# Side-chain changes in a nanobody against the mRNA interferase RelE/StbE

The target was the mRNA interferase RelE/StbE from *Thermococcus*.

Target sequence: MSSGGSWVYKLLFHREVLKDMKKIPPETQLRIKQVLQTLKIAPESIHKKPLKGYDDLFSVRVGDYRIIIEPNHEENIIFVWMISHRGKVYERLKRRKGE

Starting nanobody, numbered sequentially along its chain: QVQLQESGGGLVQAGGSLRLSCAASGSTSSISLMGWYRQAPGKQRELVAVISRARINYADSVKGRFTISRDNAKNTVYLQMDSLRPEDTAVYYCNAITSRGGFRTYWGQGTQVTVSS

Modelled complex:
Amino acid sequence: MSSGGSWVYKLLFHREVLKDMKKIPPETQLRIKQVLQTLKIAPESIHKKPLKGYDDLFSVRVGDYRIIIEPNHEENIIFVWMISHRGKVYERLKRRKGE
Amino acid sequence: QVQLQESGGGLVQAGGSLRLSCAASGSTSSISLMGWYRQAPGKQRELVAVISRARINYADSVKGRFTISRDNAKNTVYLQMDSLRPEDTAVYYCNAITSRGGFRTYWGQGTQVTVSS
């Protein structure tokens, strides 16, 4: 059993995620921040759905919004690709990954 | 829905021990993480310890002195606090997280722990 520090995932963010967050209602932004903190300290406690069409991406639900993540188990890193309304995930993700 | 009830706080001398309990009721099978936070006067609420099926994690300031544990049959989480110091004085809050139907957090009412020199 590792110490608490060695269990913590490092979060890395796509350069546009801050802009994503600013578009979201403040009460939902708070809930998203709580999810991000939980991913750092106990990522297995967060339910994640595989994102169809992507082998390495998962979706985390917060109300009508989705956090799209890419865990890297070898590096103990979780990359956050985007935060988006559920209806816009695939359209926006295609653009973001093609960039 | 989840309700959390803390107990076990009180006044204790430095070097002493207390055991906090947090009983969960309601939709308890949906809980994926439980933990303890604390808030001292004039300070931000801070993480103390978390427990899930897969991990236990502690704040550096309490490692070796505090132990979190869970009794699944009673849906209860405990915080054993040994070698207490005056700086451990705070209101201690139980926290629970549910995730499968969308992320939600739940908090207890808090229990006061006061450590005198």

All structures and binding effects described here were predicted by computation, not measured.

## 1. Positions 56 and 103

The first mutant changed the nanobody's isoleucine 56 (CDR2), which had no lasting contact, to tryptophan, and phenylalanine 103 (CDR3) to tyrosine. Phe103 had packed against the target's Gln34, Val35 and Ile46, its backbone hydrogen-bonding to Arg31 and Arg61. Predicted affinity fell sharply, and no reliable complex emerged. A hydroxyl may suit this largely nonpolar patch poorly, although tryptophan could also be responsible.

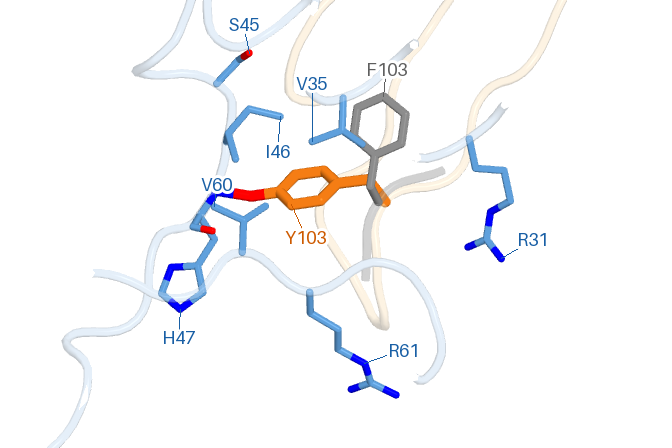
Phenylalanine 103 (gray) to tyrosine (orange), with target residues including Arg31, Val35 and Ile46 in blue. In every panel, a dashed line is a polar contact in that particular model; a bond that most other predictions lack is treated as absent in the text.

## 2. Positions 55, 56 and 101

Arginine 55 (CDR2), which touched the target's Trp7 and Ala42 and formed a salt bridge with Glu44, was changed to leucine. Isoleucine 56 and glycine 101 (CDR3), which grazed the target's Arg61, both became asparagine. This was a much poorer predicted binder. Leucine only brushed the surface, and the nanobody's Arg100 left the target's His47. Losing the charge pair probably contributed.

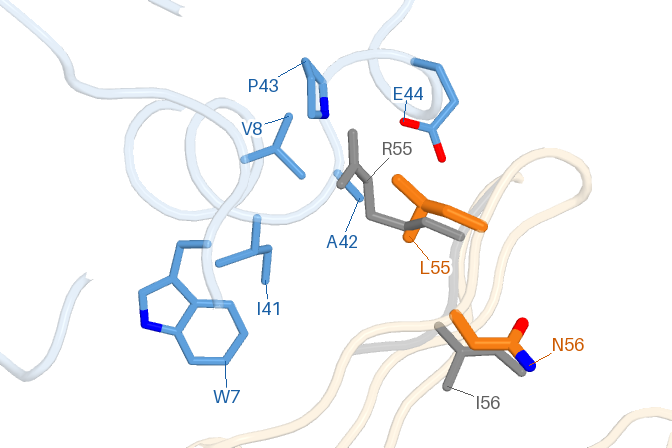
Arginine 55 to leucine and isoleucine 56 to asparagine, with target Trp7, Ala42 and Glu44.

## 3. Positions 54 and 56

Alanine 54 (CDR2), resting against the target's Glu44, was changed to arginine, and isoleucine 56 to alanine. The mutant ranked level with the starting design, which remained the current lead. Arg54 packed against Glu44 without forming a salt bridge, perhaps explaining why its charge brought no gain.

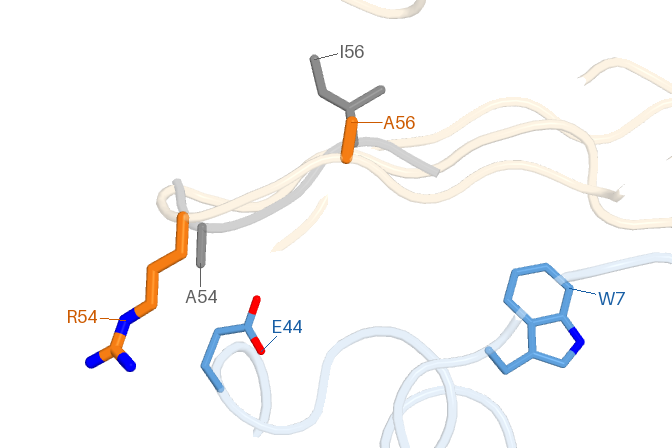
Alanine 54 to arginine and isoleucine 56 to alanine, with target Trp7 and Glu44.

## 4. Positions 54, 102 and 105

Alanine 54 to arginine was combined with two CDR3 changes, glycine 102 to aspartate and threonine 105 to asparagine. Gly102 and Thr105 had only skimmed the target's Arg61 and Gln34, respectively. Predicted affinity was essentially unchanged. Asp102 formed a salt bridge with the target's Arg31, and Asn105 hydrogen-bonded to Gln34. Lost bonds from the nanobody's Arg100 to His47 and Phe103 to Arg61 may have offset these gains.

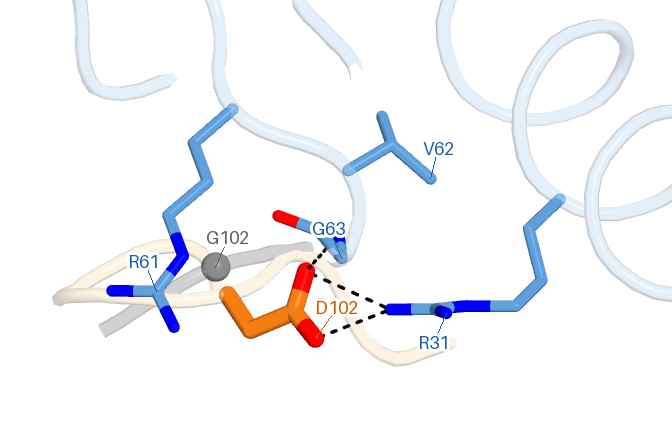
Glycine 102 to aspartate, with target Arg31, Arg61 and Gly63.

## 5. Positions 52, 55 and 99

Serine 52 (CDR2) was changed to lysine, arginine 55 to tyrosine and serine 99 (CDR3) to histidine. The first two had bonded to the target's Glu44, while Ser99 lay against Ile46 and hydrogen-bonded to the His47 backbone. The mutant ranked far lower and could not be placed confidently. Bulkier residues may have crowded both serine sites.

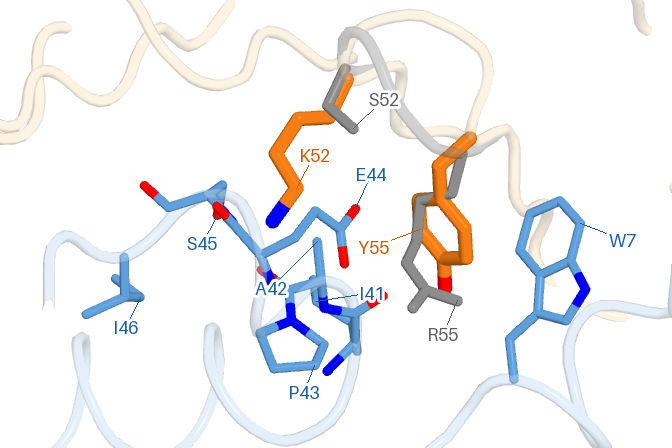
Arginine 55 to tyrosine and serine 52 to lysine, overlaid on the earlier pose, with target Trp7, Glu44 and Ser45.

## 6. Positions 56 and 103

Isoleucine 56, still without a steady partner, was changed to valine, and phenylalanine 103, against the target's Val35 and Ile46, to tyrosine. Predicted affinity decreased steeply, with no dependable pose. Since position 56 had tolerated alanine, tyrosine was the likelier cause.

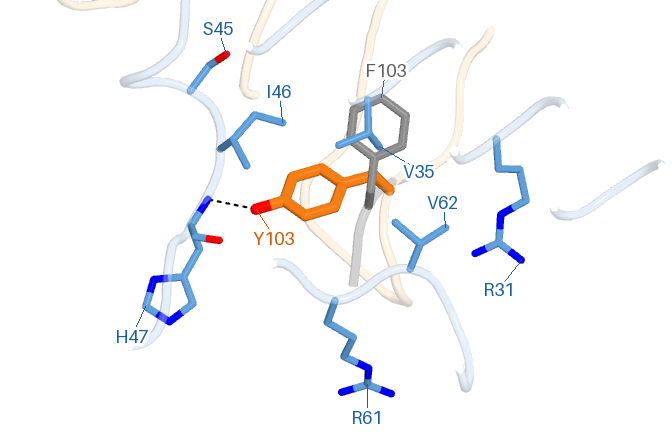
Phenylalanine 103 to tyrosine, with target Arg31, Val35, Ile46 and Arg61.

## 7. Positions 33 and 99

Leucine 33 (CDR1), packed against the target's Ala42 and Ser45, was changed to isoleucine, and serine 99, bonded to its His47, to alanine. The mutant was predicted to bind far more weakly, and its placement was uncertain. Either isoleucine's branching near the backbone or the missing serine hydroxyl could be responsible.

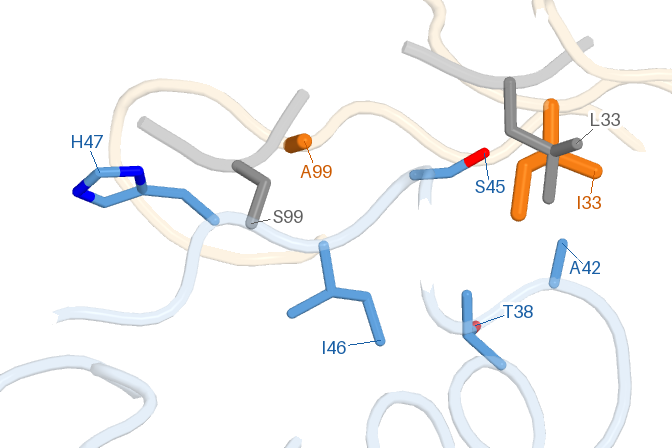
Leucine 33 to isoleucine and serine 99 to alanine, with target Ala42, Ser45 and His47.

## 8. Positions 55, 97 and 99

This mutant changed arginine 55 to lysine, isoleucine 97 (CDR3) to tyrosine and serine 99 to aspartate. The original residues had paired with the target's Glu44, grazed Thr38 and bonded to His47, respectively. It ranked far lower, without a credible complex. Keeping a positive charge at 55 did not suffice here, though no single change could be blamed.

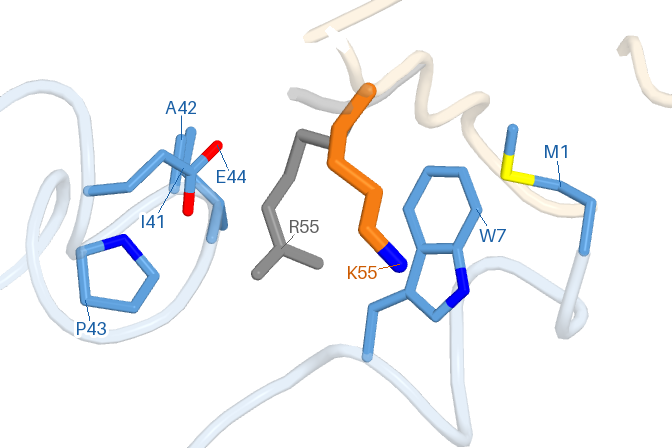
Arginine 55 to lysine, superimposed on the earlier pose, with target Trp7, Ala42 and Glu44.

## 9. Positions 58 and 98

Tyrosine 58 (CDR2) was changed to leucine and threonine 98 (CDR3) to isoleucine; neither had touched the target consistently. Predicted affinity rose, and this mutant became the current lead. Leu58 merely brushed the target's Trp7 and Ile98 made no lasting contact, so direct contacts hardly explained the gain. The nanobody's Gly102 acquired a backbone bond to the target's Arg31, possibly reflecting a shifted loop.

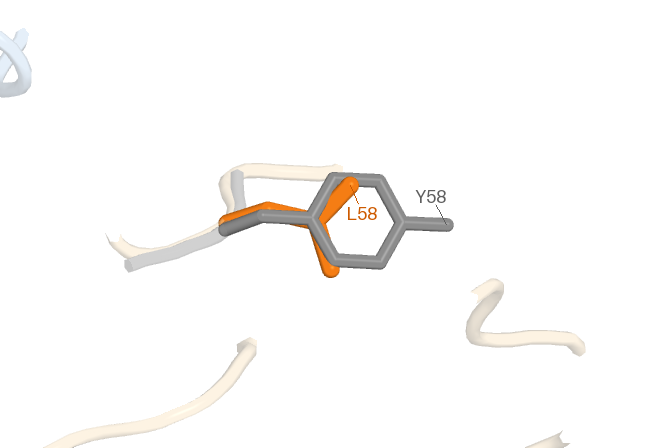
Tyrosine 58 to leucine, with no target residue near enough to be drawn.

## 10. Positions 32, 55 and 102

Serine 32 (CDR1) was changed to asparagine, arginine 55 to glutamine and glycine 102 to aspartate. They had bonded to the target's Ser45, Glu44 and Arg31, respectively. The mutant was a poorer predicted binder than the current lead. Asn32 stayed against Ser45, and Gln55 reached the target's Ile41 backbone. Asp102's salt bridge with Arg31 apparently could not offset the losses, which included the salt bridge with Glu44.

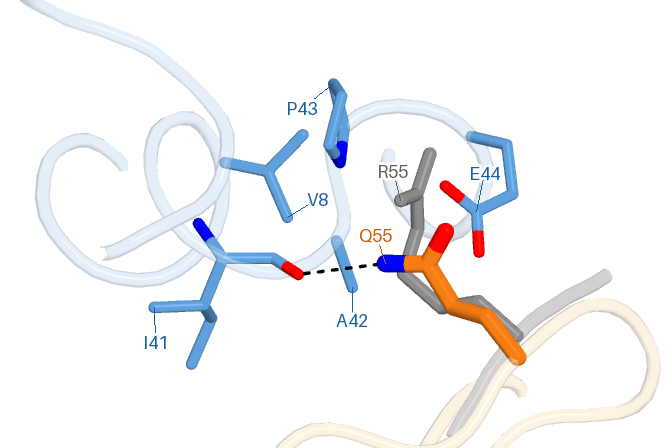
Arginine 55 to glutamine, with target Val8, Ile41 and Glu44.

## 11. Positions 58, 102 and 104

Leucine 58, grazing the target's Trp7, was returned to tyrosine, and glycine 102, backbone-bonded to its Arg31, became aspartate. Arginine 104 (CDR3), then without steady contacts, became glutamate. Predicted affinity increased, making this the current lead, with Ile98 retained.

Asp102 formed a salt bridge with the target's Arg31, packed against Arg61 and hydrogen-bonded to the Gly63 backbone. The nanobody's Tyr58 backbone bonded to the target's Ser6. Glu104 found no stable partner, but a more acidic loop plausibly suited this arginine-bearing surface.

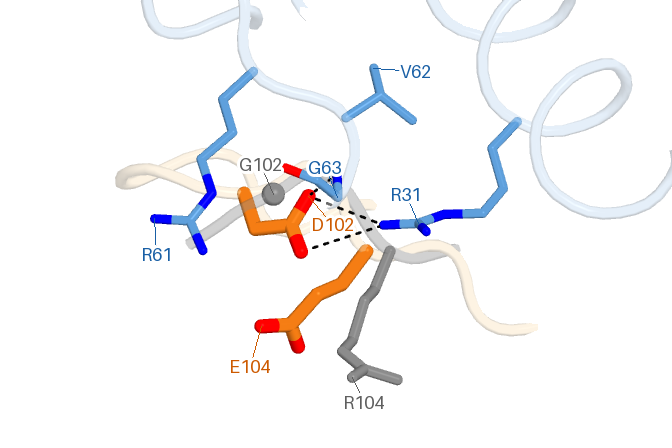
Glycine 102 to aspartate and arginine 104 to glutamate, with target Arg31, Arg61 and Gly63.

## 12. Positions 54 and 98

Alanine 54, against the target's Glu44, was changed to glutamate, and isoleucine 98, without steady contacts, back to threonine. The mutant ranked lower, although its Glu104 now paired with the target's Arg31. Glu54 put a negative charge beside Glu44, a likely repulsion, but losing Ile98 may also have mattered.

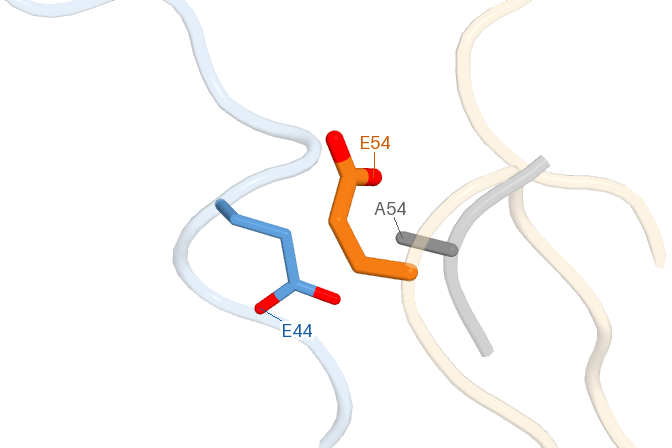
Alanine 54 to glutamate, with target Glu44.

## 13. Positions 59 and 103

Alanine 59 (CDR2), just touching the target's Ser6, was changed to asparagine, and phenylalanine 103, against its Gln34, Val35 and Ile46, to serine. Predicted affinity fell. Ser103 kept the backbone bonds but lost the ring's packing, suggesting that nonpolar contact mattered here. Asn59 had no steady partner.

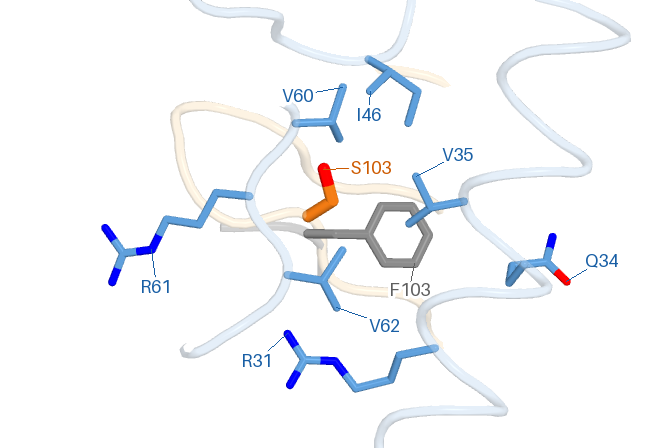
Phenylalanine 103 to serine, with target Gln34, Val35 and Ile46.

## 14. Positions 55 and 102

Arginine 55 was changed to glycine and aspartate 102 to leucine; they had formed salt bridges with the target's Glu44 and Arg31, respectively. The mutant was predicted to bind much more weakly. Both replacements scarcely reached the target, and losing both charge pairs probably explained the large drop.

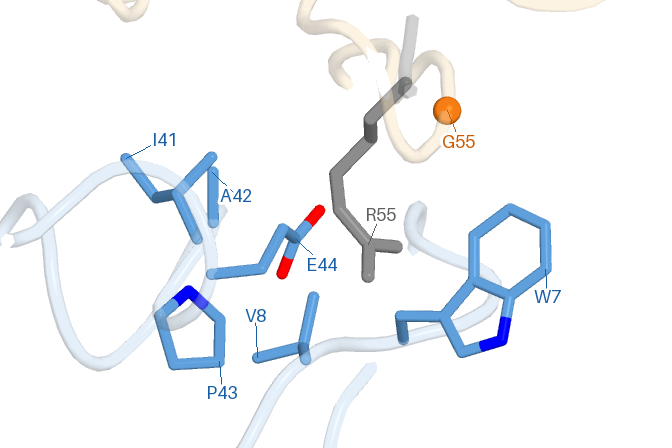
Arginine 55 to glycine, with target Val8, Ala42 and Glu44.

## 15. Positions 52, 102 and 105

Serine 52 was changed to threonine, aspartate 102 to glycine and threonine 105 to asparagine. Ser52 had lightly touched the target's Glu44 and Ser45, Asp102 had paired with Arg31, and Thr105 had bonded to Gln34. Predicted affinity decreased. Thr52 gained a hydrogen bond to Glu44, seemingly too little to replace the lost Arg31 and Gln34 interactions.

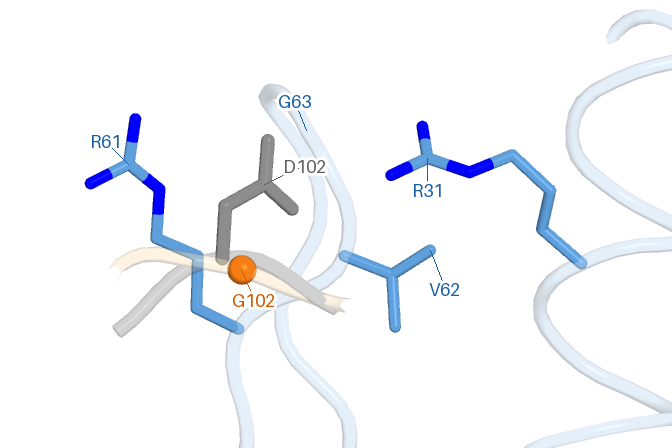
Aspartate 102 to glycine, with target Arg31, Arg61 and Gly63.

## 16. Positions 58, 95 and 103

Tyrosine 58 was changed to glutamate, and both asparagine 95 (CDR3) and phenylalanine 103 to tyrosine. They had contacted the target's Ser6, Gln34 and Val35–Ile46 patch, respectively. The mutant ranked far lower. Glu58 kept its backbone bond, but Tyr95 lost the bond to Gln34. Tyr103 still packed and added a hydrogen bond to the target's Thr38, yet its backbone bond to Arg61 disappeared, perhaps because the hydroxyl displaced the loop.

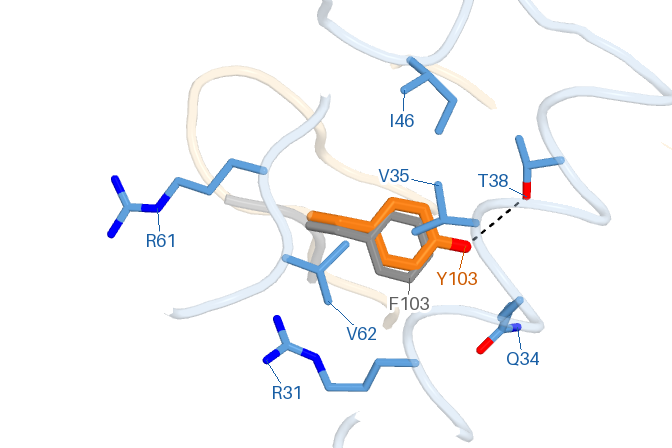
Phenylalanine 103 to tyrosine, with target Val35, Thr38, Ile46 and Arg61.

## 17. Positions 33, 52 and 101

Leucine 33, against the target's Ala42 and Ser45, was changed to isoleucine, serine 52 to threonine and glycine 101 to serine. The latter two had made only glancing contacts. This was a much poorer predicted binder. Ile33 no longer packed against Ala42, and the nanobody's Ser32 lost its hold on Ser45, suggesting that the branched side chain disturbed CDR1.

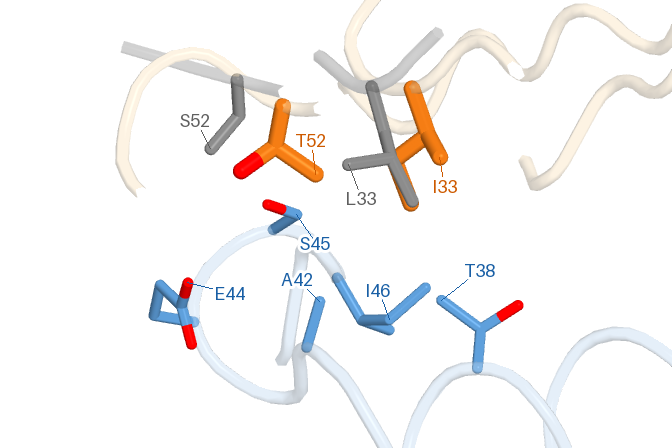
Leucine 33 to isoleucine and serine 52 to threonine, with target Ala42, Glu44 and Ser45.

## What the predictions favored

Mutant 11 was the best predicted binder, with a confidently modelled interface. It differed from the start by threonine 98 to isoleucine, glycine 102 to aspartate and arginine 104 to glutamate.

Final sequence: QVQLQESGGGLVQAGGSLRLSCAASGSTSSISLMGWYRQAPGKQRELVAVISRARINYADSVKGRFTISRDNAKNTVYLQMDSLRPEDTAVYYCNAIISRGDFETYWGQGTQVTVSS

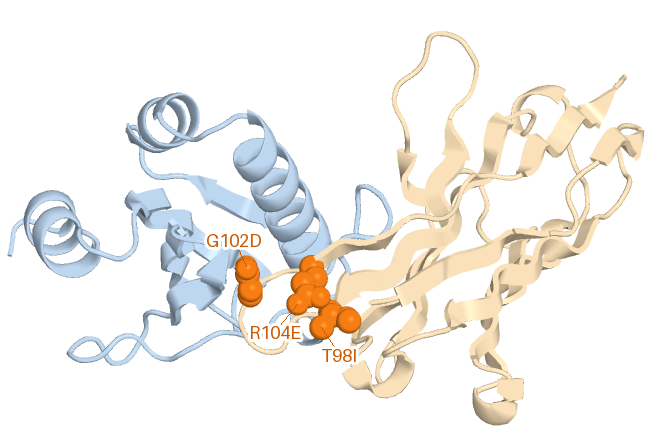
The final complex, with the target pale blue, the nanobody pale orange and the side chains that differ from the start as orange spheres.

Because changes always came in combination, individual preferences remain inferences. The predictions favored complementary charges at two sites: the nanobody's Arg55 against the target's Glu44, and Asp102 against Arg31, although adding Asp102 did not always raise the ranking. They also favored phenylalanine at 103 on the target's Val35 and Ile46, leucine at 33 on Ala42 and Ser45, and small polar serines at 32 and 99, bonding to Ser45 and His47. The nanobody's Asn95 and Thr105 supplied hydrogen bonds to the target's Gln34, while Ile98 and Glu104 were retained without steady contacts.

The predictions argued against replacing the nanobody's Arg55 or Ser99, and against tyrosine or serine at 103, isoleucine at 33, and an acidic residue at 54 beside the target's Glu44.